The target is an Xcc1710-like domain-containing protein from Pseudomonadota, with the sequence: MKLHSSVTTGLLAITAYDARHIAVNGRPLTRSFLLTPQRLIEDWPPDSIDSLTESDLQAVAGLDCPIVLLGTGPRQRFPAPALLRPLIERRVGVEVMDTHAACRTYNILMAEGRDVAAALIIECAG

The starting design is a minibinder of 63 residues: DALFLFEQYERSMELAYRDLRQRLAEAGNDEERAEAIADFKRQPRGNKAYYAELFEYWEKLNQ

A model of the two together, with the target as the first chain:
């Protein structure tokens, strides 16, 4: 799906997605990644909610964003609360949703000027 | 202290509603509209239960 949005100069927006990829400023990504309006981090390891670790969320906490959108793949799935410890200790708001909802929500919040991170799980097609 | 978790639940529902509104505005057929509504209907109970679990975990961390 192509997202109709006004790309703000110098900021990173999600411009398209489908079952296999998410495009950031037109660049297609097929593996999970972290995104803020200023940073794209491609070496984020989880390929499903089942492989998510506390260390993966420590990387998210390092983004220092007060709001985190966790995209959990094709369906909303809730991680064990203990995995969120790095974020809860920092009083970071974690919003759990399916990955495509996270893409849409990230663009909305980014366009409002919000300091938001998206942690987007793309399940590998193997 | 726990107030931020209550605010997170409220935000989760606000964001779910905003996503539904956007999906309905962009839907090109009845199937897409029905899917958006179904996805939204599943969220209130799950979100409420999850943030209650986070609250319990937060309290354990502060013991």
């Amino acid at each position: 799906m192509k997202l109709h949005s006004s790309v703000t100069t110098g900021l990173l927006a999600i411009t398209a997605y489908d079952a296999r990829h998410i495009a950031v400023n037109g660049r297609p990504l097929t593996r999970s990644f972290l995104l803020t309006p200023q940073r794209l981090i491609e070496d984020w390891p989880p390929d499903s909610i089942d492989s998510l670790t506390e260390s993966d969320l420590q990387a998210v906490a390092g983004l220092d964003c007060p709001i985190v959108l966790l995209g959990t793949g094709p369906r909303q799935r809730f991680p064990a609360p203990a995995l969120l410890r790095p974020l809860i200790e920092r009083r970071v708001g974690v919003e759990v949703m399916d990955t495509h909802a996270a893409c849409r929500t990230y663009n909305i919040l980014m366009a409002e000027g919000r300091d938001v991170a998206a942690a987007l799980i793309i399940e590998c097609a193997g | 202290d726990a107030l931020f978790l209550f605010e997170q639940y409220e935000r989760s529902m606000e964001l779910a509603y905003r996503d539904l509104r956007q999906r309905l505005a962009e839907a090109g057929n009845d199937e897409e509209r029905a899917e958006a509504i179904a996805d939204f209907k599943r969220q209130p109970r799950g979100n409420k239960a999850y943030y209650a679990e986070l609250f319990e975990y937060w309290e354990k961390l502060n013991q």

The site centres on a target strand that carries E95. To one side lies a largely nonpolar surface that includes target F78, P81, L84 and I88, and to the other a target helix bearing A101, R104, T105, L109 and E112. The binder's first helix meets the strand and this helix, while its second covers much of the nonpolar surface.

Every structure and every effect on binding described here comes from computation, not from measurement. Each mutant is made from the best design so far, the incumbent, and is judged against it.

The first mutant is N47->V, in the binder's second helix, where the asparagine forms a hydrogen bond with target Q76. The mutation is predicted to destabilize the complex. Valine only grazes target Q76 and F78, and several contacts shift elsewhere. Its side chain cannot form hydrogen bonds, and it apparently gains too little packing to compensate.

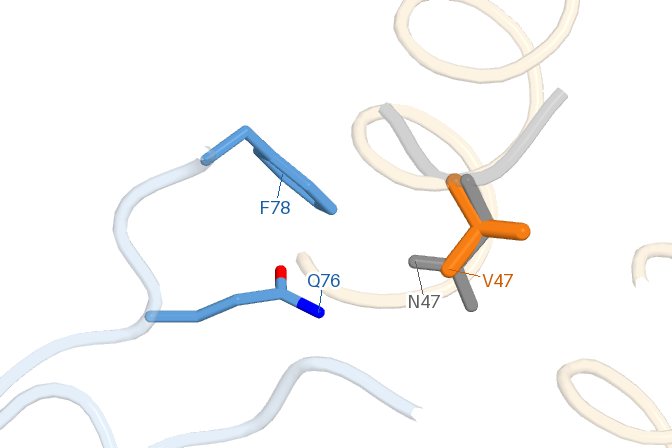
N47->V beside target Q76 and F78, with the old side chain in gray, the new one in orange and target residues in blue. Here and below, any dashes link polar atoms that lie close in one sampled model; the description keeps to bonds found in a majority of the models.

In the first helix, S12->N replaces a serine whose backbone is hydrogen-bonded to target E95. The complex is predicted to be less stable. Asparagine keeps that bond, rests against E95 and adds a hydrogen bond to the backbone of target V96, but binder N47 loses target Q76 and binder Y50 loses target L84. Accommodating the larger residue may disturb the seating of the second helix.

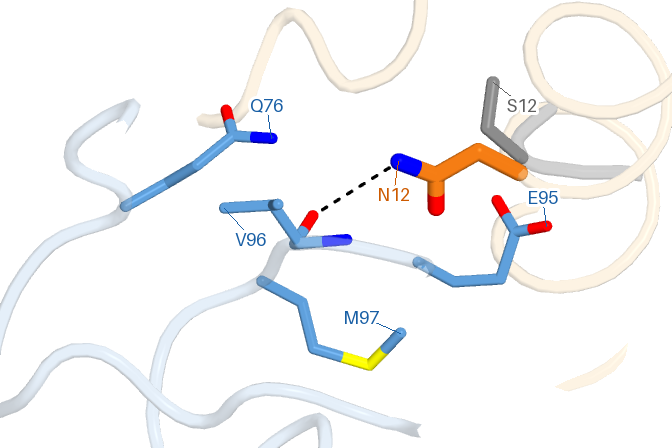
S12->N with target Q76, E95, V96 and M97.

F4->Q exchanges an aromatic ring near the start of the first helix, lying against target R91, for an amide. This is predicted to destabilize the complex. Glutamine stays against R91 and even forms a hydrogen bond with it. A bond made in competition with water may be worth less than the ring's broad contact.

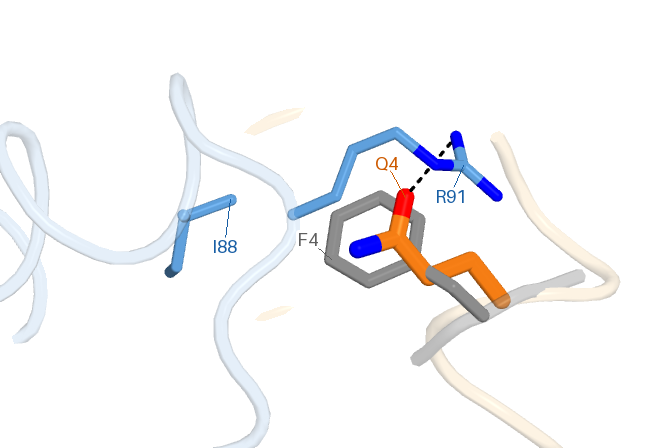
F4->Q near target I88 and R91.

S12->E puts a charge on the position whose backbone bonds to target E95. The predicted destabilization is large. The backbone bond survives and the glutamate reaches target Q76, but its carboxylate sits close to that of E95. Binder N47, Y50 and Y51 also give up contacts. Charge repulsion probably compounds the cost of added bulk.

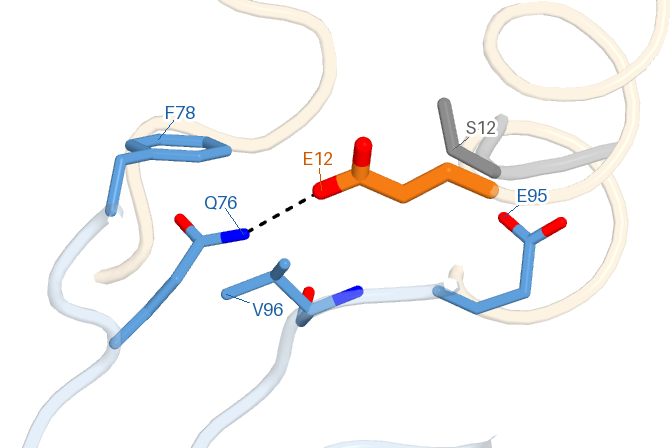
S12->E among target Q76, F78, E95 and V96.

Q8->S shortens a first-helix residue that lies over target G93 and forms a hydrogen bond with the backbone of target V94. The mutation is predicted to stabilize the complex greatly, and this mutant becomes the incumbent. Serine still touches G93 but now bonds to target E95, while binder S12 and Y51 give up their bonds to that residue. A small side chain plausibly lets the helix settle more comfortably against the strand, outweighing the lost bonds.

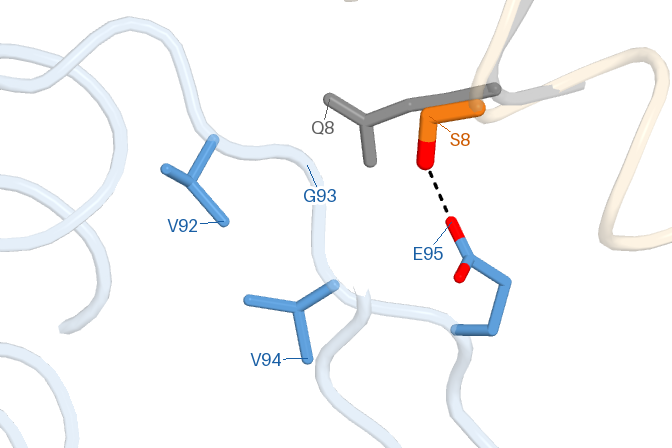
Q8->S with target V92, G93, V94 and E95.

The next mutant combines D1->P and S8->P. Binder D1 makes a backbone hydrogen bond to target R91, and binder S8 contacts target G93 and E95. The pair is predicted to destabilize the complex severely, and no reliable bound arrangement emerges. Proline within a helix lacks a backbone amide hydrogen, and here it also removes the serine hydroxyl, so position 8 is the likelier cause, although neither mutation is tested alone.

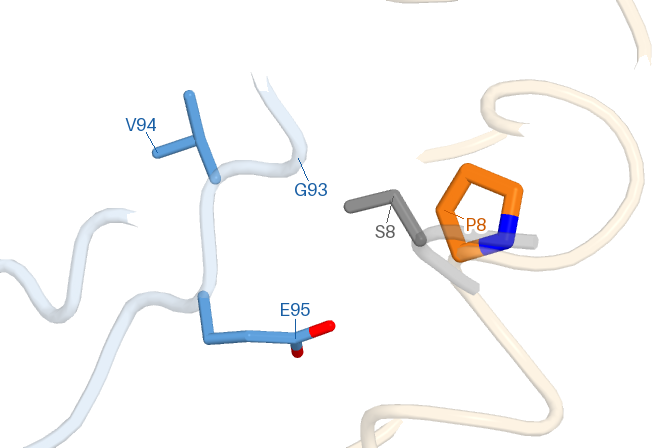
S8->P next to target G93, V94 and E95.

Y50->V alters a second-helix tyrosine that nestles among target F78, P79, P81 and L84 and bonds to the backbone of P79. Strong destabilization is predicted, and the binder can no longer be placed with confidence. Valine is probably too short to cover this patch, and its branched side chain is also a poor fit for a helix.

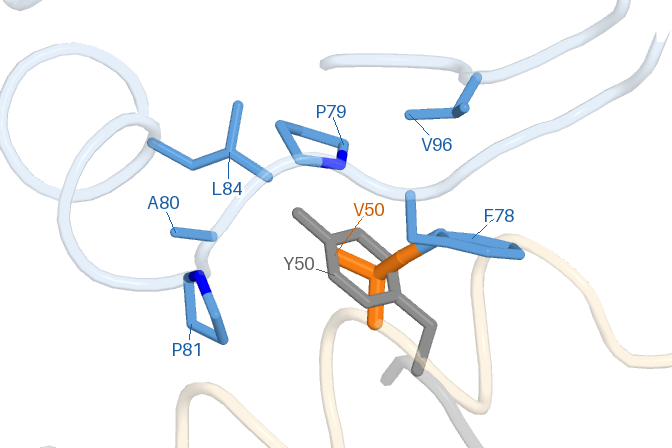
Y50->V with target F78, P79, A80, P81, L84 and V96.

Farther along the first helix, D19->S replaces an aspartate that touches target A101 and forms a salt bridge with target R104. The mutation is predicted to destabilize the complex markedly. Serine scarcely reaches R104, and binder S8 slips off target G93. Loss of the charge pair is the simplest explanation.

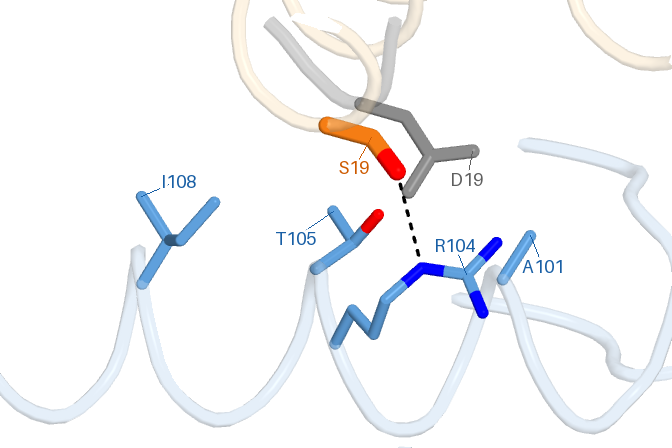
D19->S facing target A101, R104, T105 and I108.

D19->A changes the same partner of target A101 and R104, this time together with L61->V, at a second-helix leucine that only brushes target R85 and I88. The complex is predicted to be far less stable, and its geometry is too uncertain for contacts to be read. Removal of the salt bridge would fit the serine result, but a contribution from position 61 cannot be excluded.

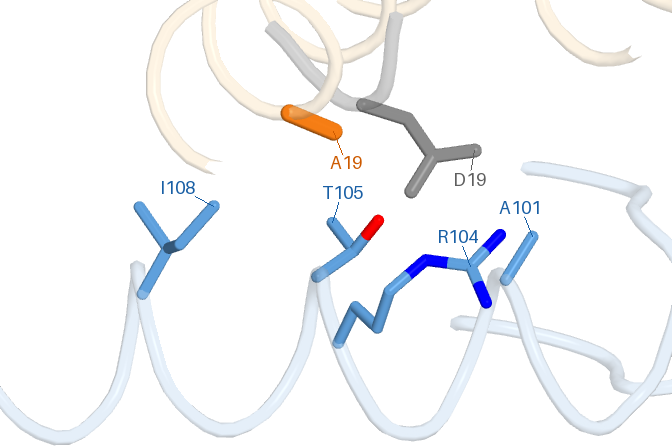
D19->A with target A101, R104, T105 and I108.

S8->N puts an amide in place of the hydroxyl of the serine that meets target G93 and E95. It is predicted to destabilize the complex. Asparagine keeps both contacts and adds a hydrogen bond to the backbone of target V94, and binder S12 regains its backbone bond to E95. The contacts do not explain the result, though serine's advantage over both amides suggests that space is limited.

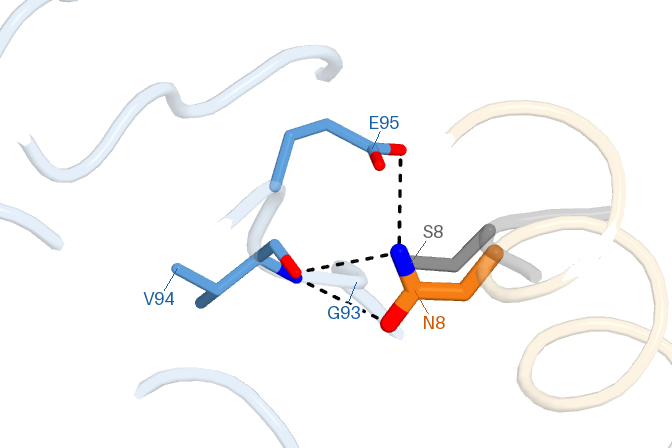
S8->N beside target G93, V94 and E95.

D19->H sets an imidazole ring where the aspartate meets target A101 and pairs with target R104. A large loss of stability is predicted. Histidine retains A101 and forms a hydrogen bond with target T105, but the salt bridge is gone, and binder S8 and L15 lose contacts too. A mostly neutral ring seems unable to stand in for the negative charge.

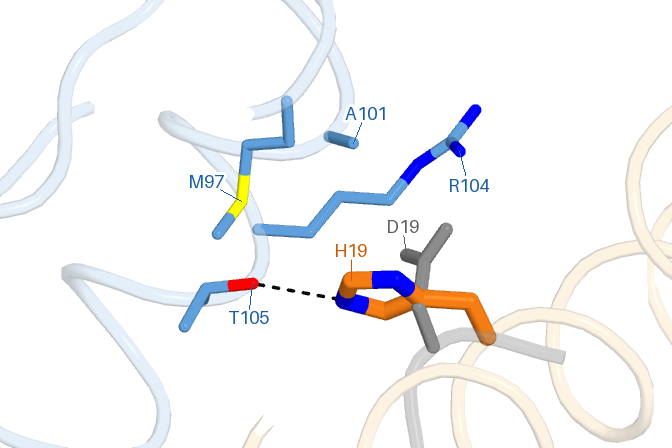
D19->H among target M97, A101, R104 and T105.

S12->A removes the hydroxyl from a serine that, in the incumbent, makes only glancing contact with target E95. The mutation is predicted to stabilize the complex and is carried forward with Q8->S. The alanine methyl group fits against E95, and the other contacts are unchanged. Alanine favors helices and, unlike asparagine or glutamate, adds no bulk, which may account for the gain.

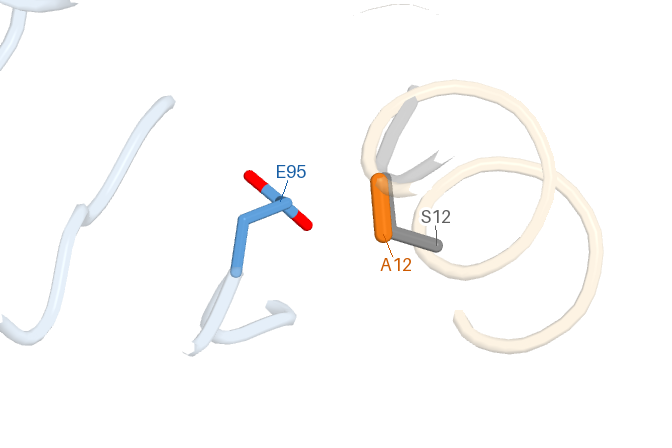
S12->A next to target E95.

D19->E lengthens the acidic side chain that contacts target A101 and R104 by a methylene group. The complex is predicted to be destabilized. Glutamate preserves the salt bridge and lies against both residues, but contacts rearrange elsewhere: binder L15 leaves target E95, and binder Q43 meets target Q76 as binder N47 loses its bond there. The penalty is smaller than for the neutral replacements, suggesting that charge matters most and length also counts.

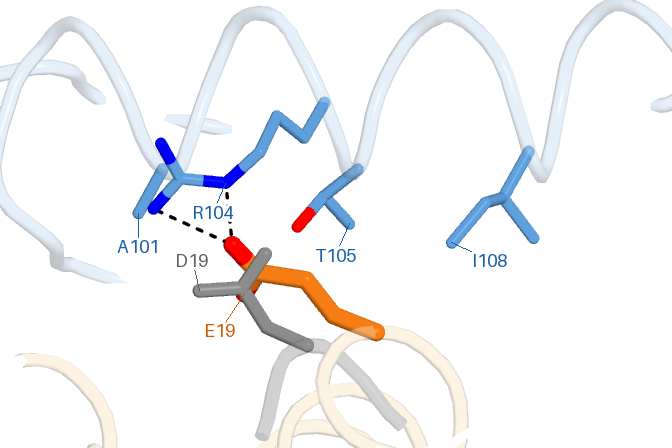
D19->E facing target A101, R104, T105 and I108.

F4->D and R11->K are made together in the first helix. Binder F4 now rests on target I88, R91 and V92, while binder R11 lies against target I67 and forms a salt bridge with target E95, close to the like charge of target R114. The pair is predicted to destabilize the complex greatly. Aspartate finds no lasting contact, and lysine touches E95 without the salt bridge while remaining near R114. Binder S8 and A12 also lose their hold on E95. Either mutation could be responsible, though a cost for losing the ring agrees with F4->Q.

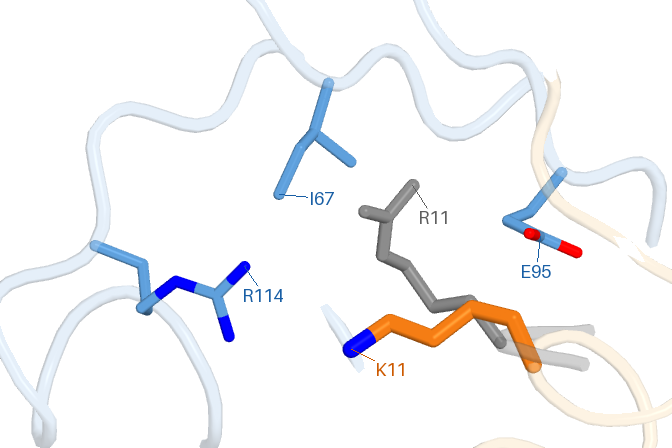
R11->K with target I67, E95 and R114.

Q22->F and E53->N change residues that only skim the surface, the former at target R104 and I108 and the latter, in the second helix, at target P81. Together they are predicted to stabilize the complex, and both pass into the incumbent. Phenylalanine lies against target M1 and R104, binder E26 also meets M1, and binder N53 remains marginal. The ring's new packing is the likelier source of the gain, but the two effects are not separated.

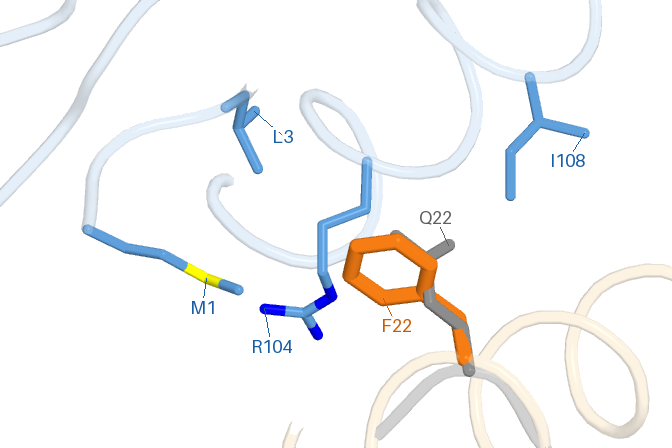
Q22->F among target M1, L3, R104 and I108.

R23->M removes the charge from a first-helix arginine that lies against target R104, itself positive. The predicted destabilization is severe, with no dependable placement of the binder. The contacts offer no explanation, since relieving a repulsion ought to help. The arginine may have a role within the binder, perhaps in orienting D19 one turn away.

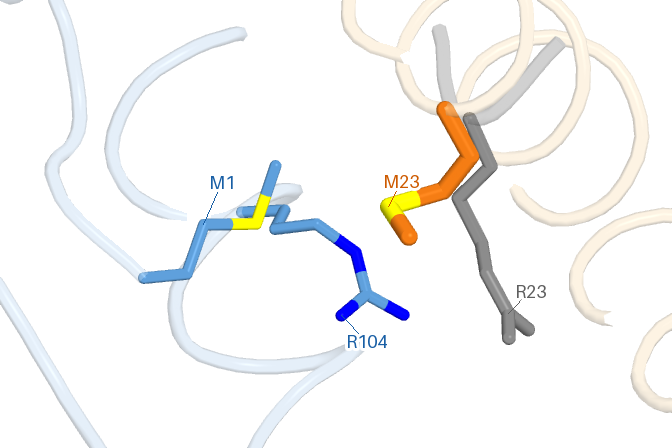
R23->M near target M1 and R104.

Y51->R replaces a second-helix tyrosine that is hydrogen-bonded to the backbone of target V94. The mutation is predicted to destabilize the complex strongly, and it leaves the binding mode unresolved. Although target E95 is nearby, a flexible cation probably cannot reproduce the way a rigid ring fills space and presents its hydroxyl to the strand.

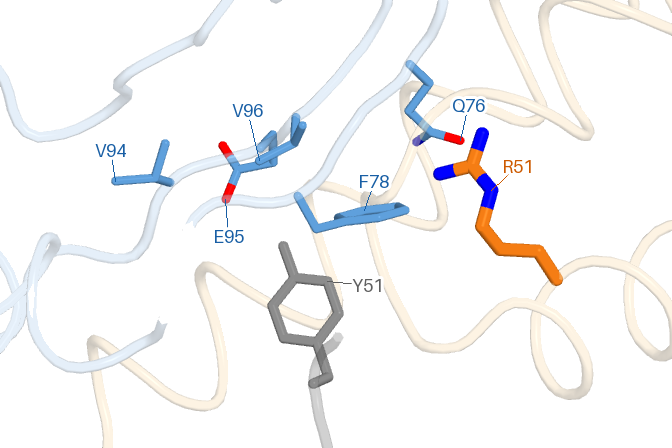
Y51->R, overlaid on the incumbent's pose, with target Q76, F78, V94, E95 and V96.

R11->L is paired with Y17->E. The arginine contacts target I67 and pairs with target E95 near target R114, whereas the tyrosine, also in the first helix, has no persistent partner on the target. Predicted stability is essentially unchanged, and the incumbent stays. Leucine rests on E95, binder E17 remains unengaged, and several neighboring contacts are exchanged. The salt bridge thus appears replaceable, perhaps because leucine also escapes the repulsion from R114 that lysine retains.

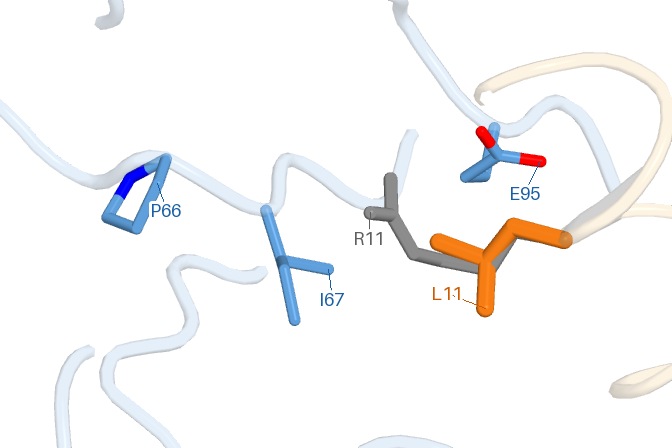
R11->L beside target P66, I67 and E95.

A12->R and R23->A swap the identities of the alanine against target E95 and the arginine against target R104. The complex is predicted to be greatly destabilized, and no trustworthy bound structure results. Crowding at position 12 and loss of arginine at position 23 would each agree with earlier mutants, so the cost cannot be assigned to either.

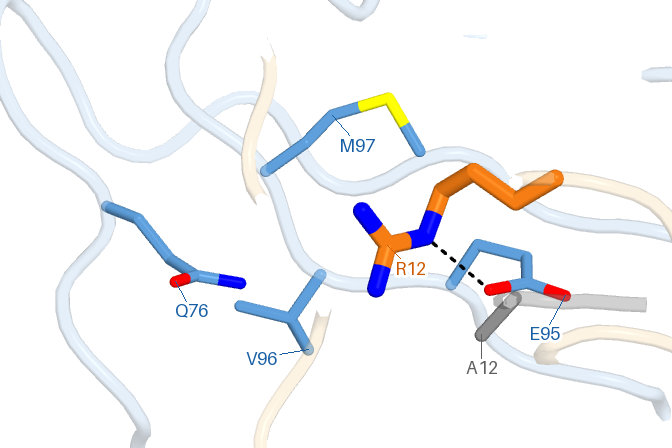
A12->R with target Q76, E95, V96 and M97.

The best design overall carries Q8->S, S12->A, Q22->F and E53->N, and is predicted to form a far more stable complex than the starting design. Its sequence is: DALFLFESYERAMELAYRDLRFRLAEAGNDEERAEAIADFKRQPRGNKAYYANLFEYWEKLNQ

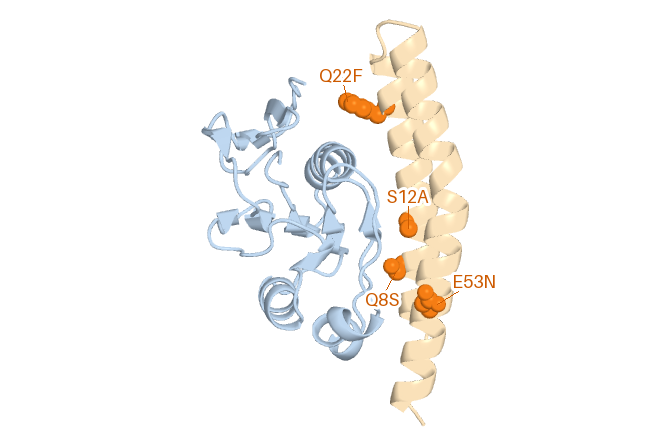
The whole final complex, with the target in pale blue, the binder in pale orange and the side chains that differ from the start as orange spheres.

Against this target, the predictions favor small side chains where the binder's first helix meets the strand: serine at position 8 to bond with target E95, and alanine at position 12 to fit against it. Larger residues fare worse at both, even when they add hydrogen bonds. Binder position 19 is best served by a negative charge facing target R104, with aspartate preferred to glutamate. Beside it, the predictions favor keeping binder R23 despite its like-charged neighbor, and probably an aromatic ring at position 22 to cover target M1 and R104. Binder position 11 appears more tolerant, accepting leucine in at least one setting.

Elsewhere the modelled interface relies on aromatic and polar residues present from the start. In the final design, binder F4 covers target I88, R91 and V92, and binder Y50 covers target F78, L84 and V96. Both Y50 and binder Y51 bond to the backbone of target V94, and binder N47 bonds to target Q76. The predictions argue against trading these rings for small, polar or charged residues, neutralizing position 19, placing an acid next to target E95, and, less certainly, putting proline into the first helix.